# Redesigning a minibinder for a MarR family regulator

The target is a DNA-binding MarR family transcriptional regulator from Rhizorhapis suberifaciens.

Target sequence: MQVMLVVGDFMELPCEEYARHVLEDRTDINAEQLKGDMIKRLASTRRGSEEPTIALAETLILMRRRREEALGRELFADPAWDILLDLYVARSRNRPISISSLCIAASVPATTALRWINSLAERGWLIREADPNDGRRMYVRLTDEASSKMRDFLNSCLTAE

Starting binder: SKEEIEQRIKEVKAKRAALIKELARLLKELASGKNRRKIKKQIKDIADRIDMLFVKEVVLEMQ

Modelled complex:
Amino acid sequence: MQVMLVVGDFMELPCEEYARHVLEDRTDINAEQLKGDMIKRLASTRRGSEEPTIALAETLILMRRRREEALGRELFADPAWDILLDLYVARSRNRPISISSLCIAASVPATTALRWINSLAERGWLIREADPNDGRRMYVRLTDEASSKMRDFLNSCLTAE
Amino acid sequence: SKEEIEQRIKEVKAKRAALIKELARLLKELASGKNRRKIKKQIKDIADRIDMLFVKEVVLEMQ
């Protein structure tokens, strides 16, 4: 697999010049496709009822996934950010997110992800709710305050200035 | 004006390209084994900046 050959161990990276060419090639090619996709998503929000911050959040998730595929997860882990992005999108879609699904979104081992989920809950960013039909299942959602903070930040990224 | 926006897009693209080159340099420097924690933090910070410049580029192109 291409990622295994290029990024298998950072000790095996080729010289700086070769590494730069690989990164530029991947980012240039992927950037044009991702740019076109983001423009389409943002343009469609101008005609519809969906907020452009949702389209931005989805794009940010995709950009982080592509970086992980190209360069691995170890250097770029940001579990709190990945959790908040996933919850922000899910909230807008009225889609409940299970604890296990959220741990996957965090892109770190499950025990680490659970610690971040607990920390975010203690800080008022998310709440955990039992499934009314199966008390052993837990779902997670953003609090109203956290959703507003996420929306404000994402809107700030969408300004031309 | 359109000329002003086009100039800003060019500047954002150039800055993003320069950061990608710096990221490649840091990845190679990380392989040396020295200052790994500092270099890892720099790598993450630069990657975040590259992403935000990409978003800025898109926003400008939609003006």

All structures here are computer models, and the binding outcomes drawn from them are predictions, not measurements.

## Trial 1: R8->M + V59->T

On the binder's first helix, R8 hydrogen-bonds to the backbone of target A160. On its second, V59 rests against target L158 and A160. Is the R8->M + V59->T variant predicted to bind more tightly than the starting design?

No; predicted binding is far weaker, and both substitutions are dropped. The variant has no reliable placement on the target. Losing the hydrogen bond or putting a hydroxyl into a nonpolar contact could be responsible.

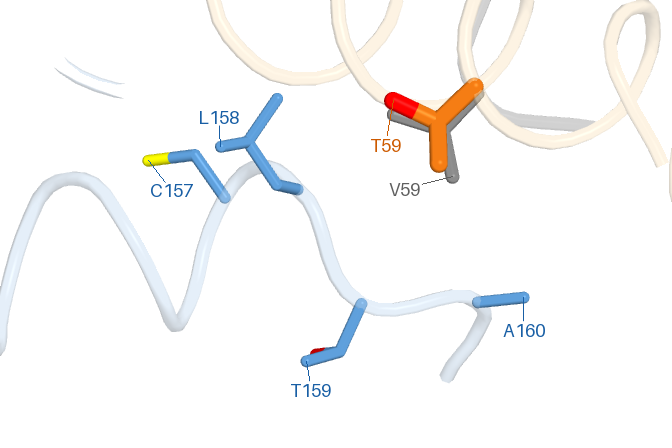
Binder V59->T beside target L158 and A160, with the old side chain gray, the new one orange and target residues blue. Throughout, dashed lines are the polar contacts of just the one model drawn; the text goes by what most predictions agree on, which may be fewer bonds.

## Trial 2: A31->Y + M62->D

Binder A31 grazes target F10 and M11, while M62, near the binder's end, lies against target I39, L42 and A43. Say we introduce A31->Y + M62->D. Gain, loss, or no real change in binding?

A predicted gain, and both are carried forward. Y31 finds no lasting partner, but D62 still touches target L42 and forms a salt bridge with R46. That charge pair is the likeliest explanation, though neither substitution is tested alone.

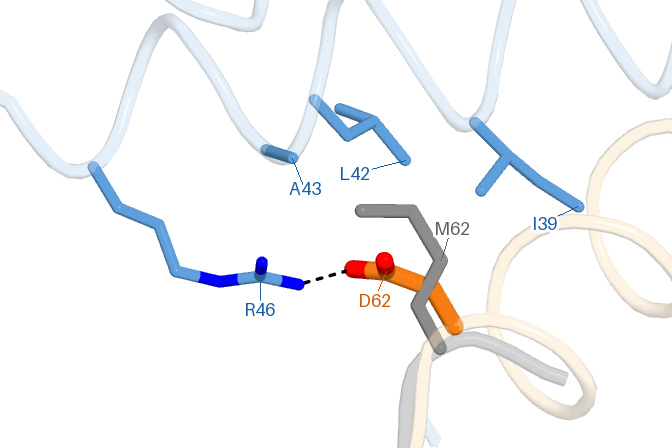
Binder M62->D with target I39, L42, A43 and R46.

## Trial 3: R36->K + Q63->K

Binder R36, on the second helix, has no steady contact, and the terminal Q63 touches target A160. Is R36->K + Q63->K harmful or helpful?

Harmful, the prediction suggests, so neither is kept. K36 stays free and K63 still touches target A160, but binder K56 loses a hydrogen bond to the backbone of target T159. Extra positive charge may unsettle this end of the binder.

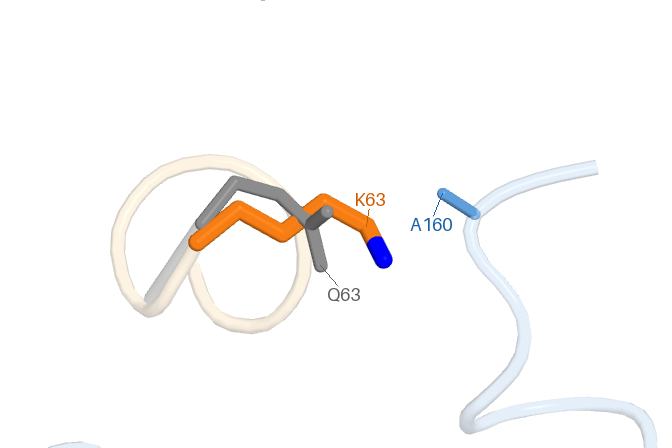
Binder Q63->K next to target A160.

## Trial 4: D51->E + D62->A

Midway along the second helix, binder D51 touches target M63 and pairs with R67. Binder D62 touches target L42 and pairs with R46. Does D51->E + D62->A do anything to binding at all?

Yes, it weakens predicted binding and is discarded. E51 keeps the old contacts, adding target L60 and a salt bridge to R64, while A62 cannot pair with target R46. That loss may outweigh the gains, or the longer glutamate may fit less comfortably.

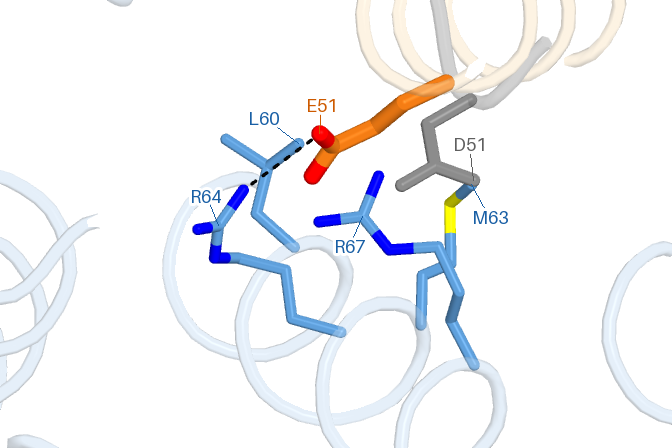
Binder D51->E among target L60, M63, R64 and R67.

## Trial 5: Y31->S + V59->E

Binder Y31 has no regular partner, whereas V59 sits against target L158 and A160. Does Y31->S + V59->E disrupt the binder's association with the target?

Yes, modelled association is severely disrupted, and the pair is rejected. No dependable complex emerges to inspect, but pressing a charged carboxylate onto a nonpolar patch is probably costly.

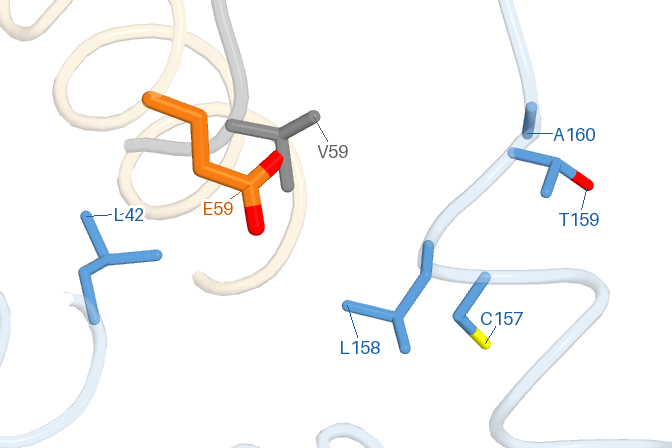
Binder V59->E near target L42, L158 and A160.

## Trial 6: I20->V + R25->N

On the first helix, binder I20 contacts target L23, and binder R25 contacts target E16. Is the I20->V + R25->N variant expected to bind more tightly than the best design so far?

No, predicted binding is essentially unchanged, and the variant is set aside. The shorter V20 only brushes target L23 and E24, and N25 hardly reaches target E16. The original contacts seem to contribute little.

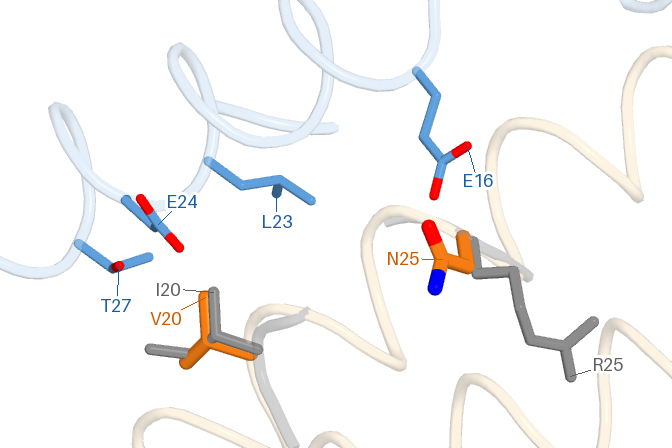
Binder I20->V + R25->N with target E16, L23, E24 and T27.

## Trial 7: F54->Y + V58->H

Binder F54 nestles among target A31, L34, K35 and M63. One helical turn along, V58 meets target K35 and M38. Say we engineer in F54->Y + V58->H. Gain, loss, or no real change?

A large predicted loss, so both are dropped. The binder's position becomes uncertain. Each substitution adds bulk and polar atoms, which this closely packed, mostly nonpolar region may be unable to accommodate.

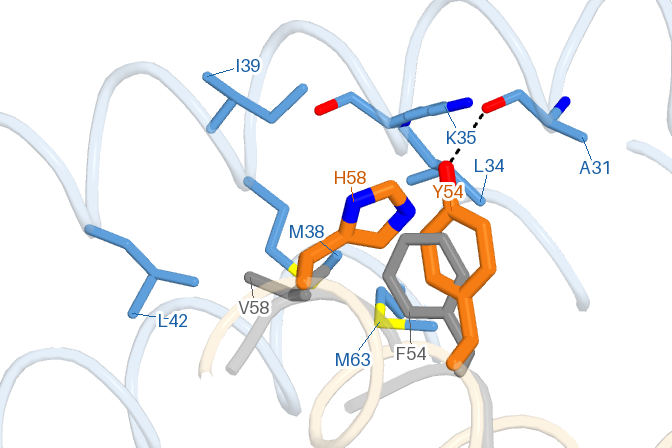
Binder F54->Y + V58->H with target A31, L34, K35, M38 and M63.

## Trial 8: A47->Y + M52->Y

On the second helix, binder A47 lies against target R67 and F76, and binder M52 against target L60. Is A47->Y + M52->Y harmful or helpful?

Very harmful, by prediction, and neither stays. Y47 adds target L71, and Y52 shifts to target C157. Elsewhere, contacts with target A19, R64 and A160 disappear, suggesting that the bulky rings nudge the whole binder out of place.

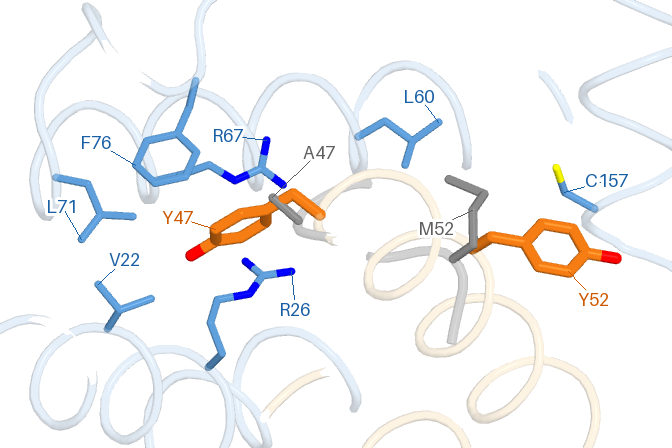
Binder A47->Y + M52->Y with target L60, R67, L71, F76 and C157.

## Trial 9: L30->A + R36->Q

Late in the first helix, binder L30 touches target L75, while binder R36 has no settled partner. Does L30->A + R36->Q do anything to binding?

Not really; it is predicted to be neutral and is not adopted. A30 skims target F10 and L75, and Q36 skims F10. Binder L27 and I43 pick up target F76 and L75 respectively, perhaps compensating for the missing leucine.

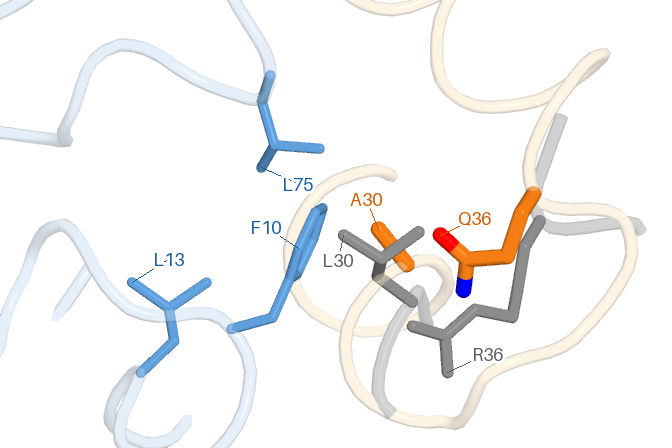
Binder L30->A + R36->Q near target F10, L13 and L75.

## Trial 10: Y31->T + M52->K

Binder Y31 makes no persistent contact, and M52 leans on target L60. Does Y31->T + M52->K disrupt association with the target?

Yes, predicted association suffers, and the pair is discarded. Neither new side chain holds on to the target, and binder K44 and D48 lose their salt bridges to target D78 and R64. Lysine's charge probably suits the nonpolar surface at target L60 less well than methionine does, though removing the tyrosine may also matter.

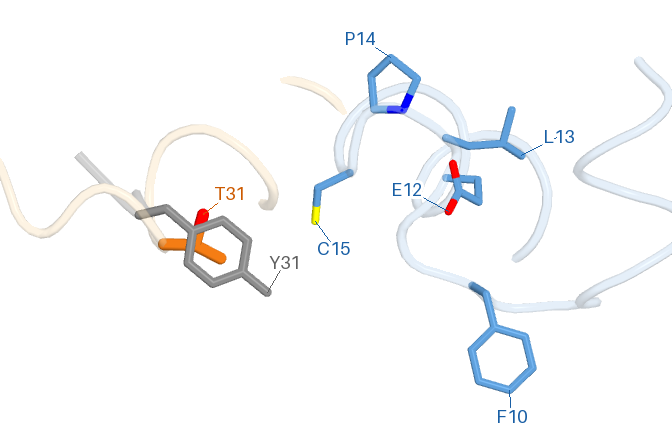
Binder Y31->T near target F10, E12, L13, P14 and C15.

## Trial 11: L27->F + F54->M

Binder L27, on the first helix, only just reaches target L75, while F54 sits among target A31, L34, K35 and M63. Is the L27->F + F54->M variant predicted to bind more tightly than the best design so far?

No; computed binding is much weaker, and neither is retained. F27 spreads across target V7, M11, L23, L75 and F76, whereas M54 loses target L34. A flexible methionine may fill that hollow less well than a ring, or F27 may crowd its surroundings. More contacts need not mean a better fit.

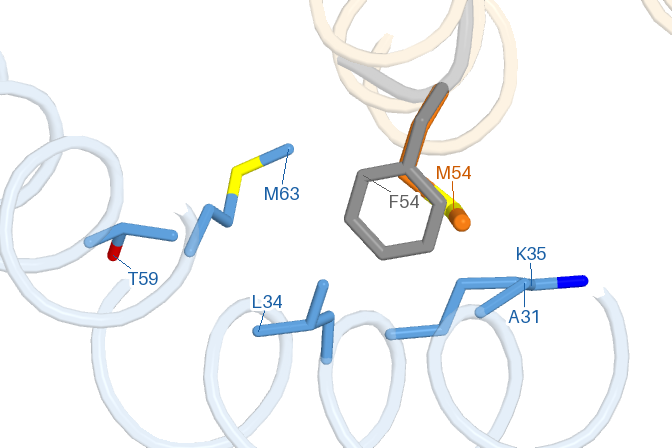
Binder F54->M among target A31, L34, K35, T59 and M63.

## Trial 12: L30->P + V59->I

Binder L30 rests on target L75, and binder V59 on target L158 and A160. Say we build in L30->P + V59->I. Gain, loss, or no real change?

A heavy predicted loss, with no trustworthy bound arrangement, so both are dropped. Alanine is tolerated at binder position 30 in trial 9, which points to proline's tendency to break helices more than to the missing leucine. Isoleucine may also be too large for position 59.

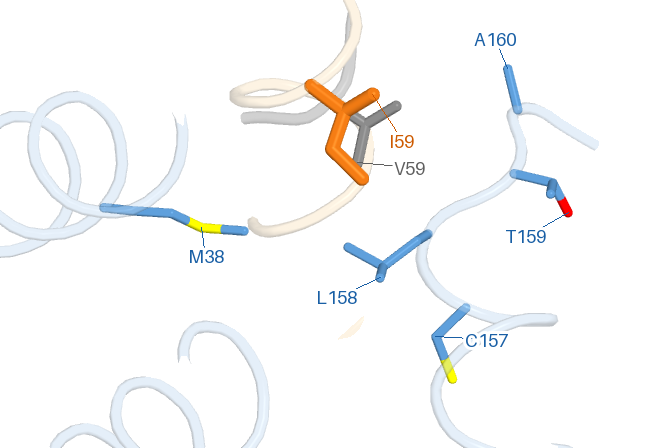
Binder V59->I with target M38, C157, L158 and A160.

## Trial 13: V58->F + L60->N

Toward the end of the second helix, binder V58 contacts target K35 and M38, and binder L60 contacts target A160. Is V58->F + L60->N harmful or helpful?

Strongly harmful in the prediction, and the pair is rejected. The new contacts cannot be read with confidence. Phenylalanine may overfill a space suited to valine, and asparagine supports a helix less well than leucine.

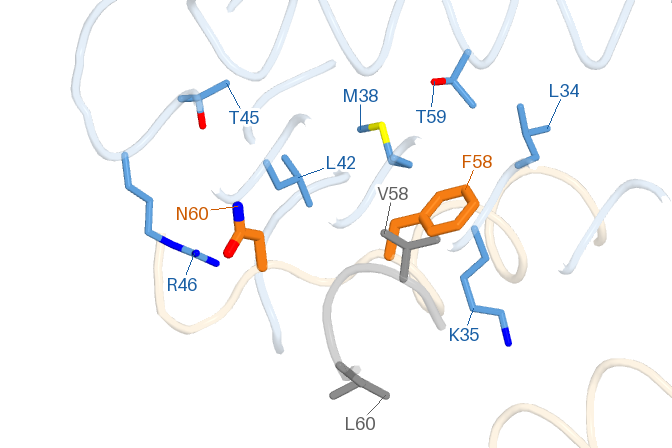
Binder V58->F + L60->N, overlaid on the earlier design's pose, near target L34, K35, M38 and L42.

## Trial 14: K28->Q + D48->Q

On the first helix, binder K28 touches target C15. On the second, D48 pairs with target R64 but also lies near the target's negatively charged D78. Does K28->Q + D48->Q do anything to binding at all?

Yes, it strengthens predicted binding, and both join the best design so far. Q28 touches target M11, R20 and L23, hydrogen-bonding to R20 and the backbone of E16. Q48 only grazes target R64 and W81. Binder R16 gains a salt bridge to target D28, while binder K44 loses its bridge to target D78. The new hydrogen bonds and relief of charge repulsion could both contribute.

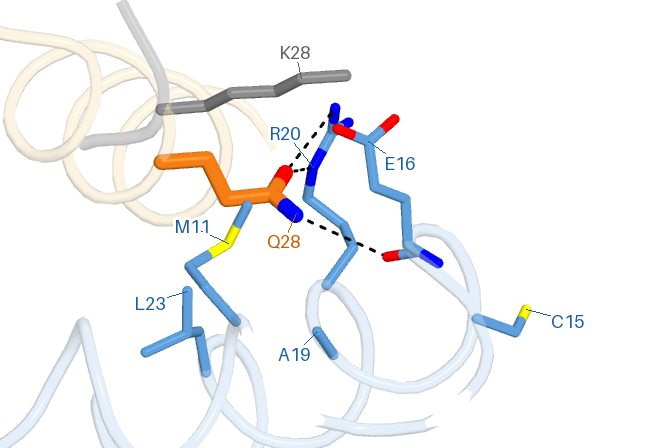
Binder K28->Q with target M11, C15, E16, R20 and L23.

## Trial 15: I43->L + F54->W

On the second helix, binder I43 meets target F76, and F54 now contacts target L34, K35 and M63. Does I43->L + F54->W disrupt the binder's association with the target?

No, predicted association is promoted, and both are carried forward. L43 still meets target F76. W54 keeps the old contacts, reaches target M38 and T59, and hydrogen-bonds to the backbone of target A31. Binder Q48 also gains a hydrogen bond to target W81. Tryptophan's broad ring and NH donor plausibly suit the hollow, although L43 may share the credit.

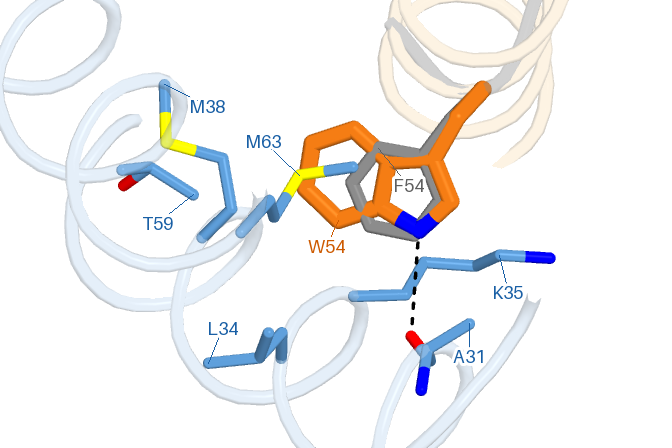
Binder F54->W among target A31, L34, K35, M38, T59 and M63.

## Trial 16: I20->G + K21->V

Binder I20 now lies against target E24, T27 and D28, and binder K21 against target E24. Is the I20->G + K21->V variant expected to bind more tightly than the best design so far?

No, modelled binding is about the same, and neither is adopted. G20 scarcely reaches target T27, while V21 retains target E24. As in trial 6, side-chain packing at binder position 20 appears dispensable.

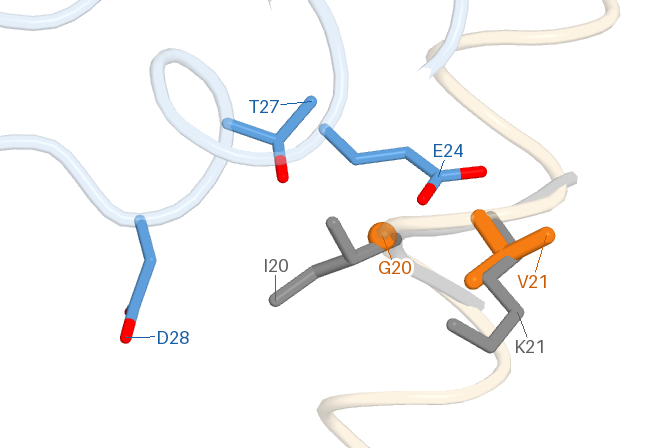
Binder I20->G + K21->V beside target E24, T27 and D28.

## Trial 17: D62->I + Q63->R

Binder D62 now touches target I39 and pairs with R46, while binder Q63 brushes target A160. Say we make D62->I + Q63->R. Gain, loss, or no real change?

A large predicted loss, so both are discarded. I62 contacts target I39 and L42 but cannot form the salt bridge, and R63 finds no steady partner. Nonpolar packing seems a poor replacement for the charge pair, and a positive terminal residue may add to the cost.

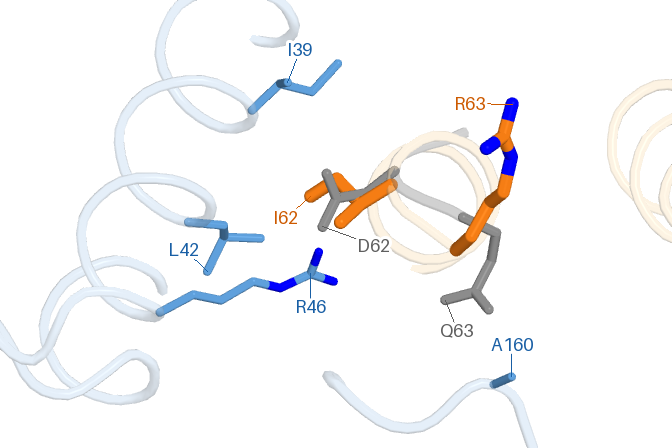
Binder D62->I + Q63->R with target I39, L42, R46 and A160.

## Trial 18: R16->F + V58->E

Binder R16, on the first helix, forms a salt bridge with target D28, and binder V58 sits against target K35 and M38. Is R16->F + V58->E harmful or helpful?

Very harmful, according to the prediction, and neither is kept. No convincing complex results. Phenylalanine cannot maintain the salt bridge, and burying glutamate beside target M38 probably costs more than attraction to K35 can repay.

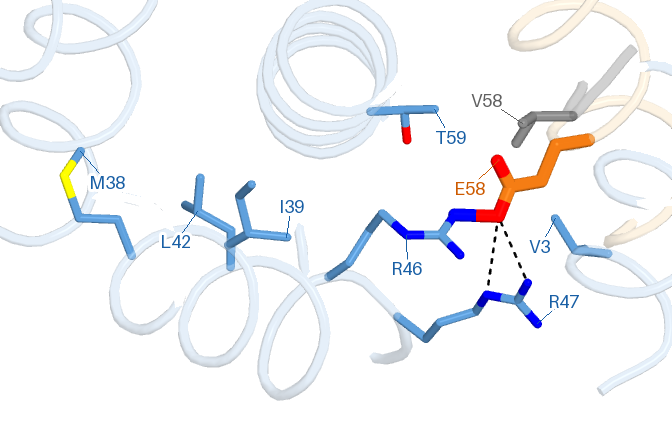
Binder V58->E near target M38, I39, L42 and R46.

## What this target wants from a binder

The best design overall comes from trial 15 and carries A31->Y + M62->D + K28->Q + D48->Q + I43->L + F54->W. It is predicted to bind far better than the starting design, with a confidently modelled interface.

Final binder: SKEEIEQRIKEVKAKRAALIKELARLLQELYSGKNRRKIKKQLKDIAQRIDMLWVKEVVLEDQ

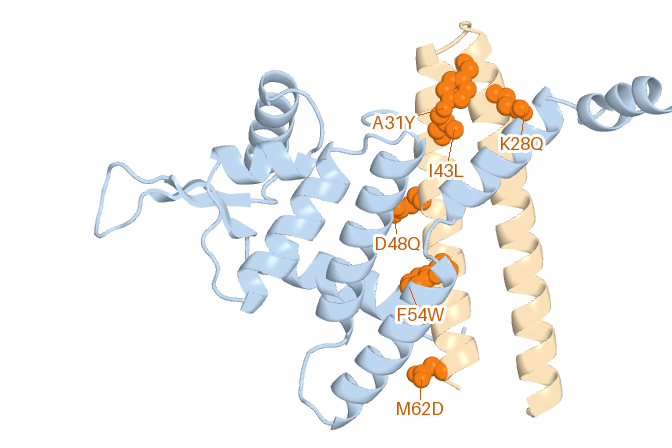
The whole final complex, with the target pale blue, the binder pale orange and side chains that differ from the start as orange spheres.

The predictions favor a nonpolar core on the binder's second helix. Tryptophan at position 54 fills the hollow around target L34, M38 and M63 while bonding to the backbone of A31. Around it, the favored design keeps compact A47, V55, V58 and V59, with M52 against target L60 and F153, and L43 against target F76.

Polar partners surround that core. The predictions favor aspartate at binder position 62 facing target R46, and glutamines at 28 and 48 for hydrogen bonds to target E16, R20 and W81. Salt bridges also link binder D51 to target R67, binder E57 and E61 to target K35, and binder R16 to target D28. Binder positions 20, 21 and 25 appear more forgiving.

Because every trial pairs its substitutions, individual preferences remain inferences. With that caution, the predictions favor avoiding larger or more polar residues at binder positions 58 and 59, bulk at 47, charge at 52, loss of the ring at 54, positive residues at 63, and proline within a helix.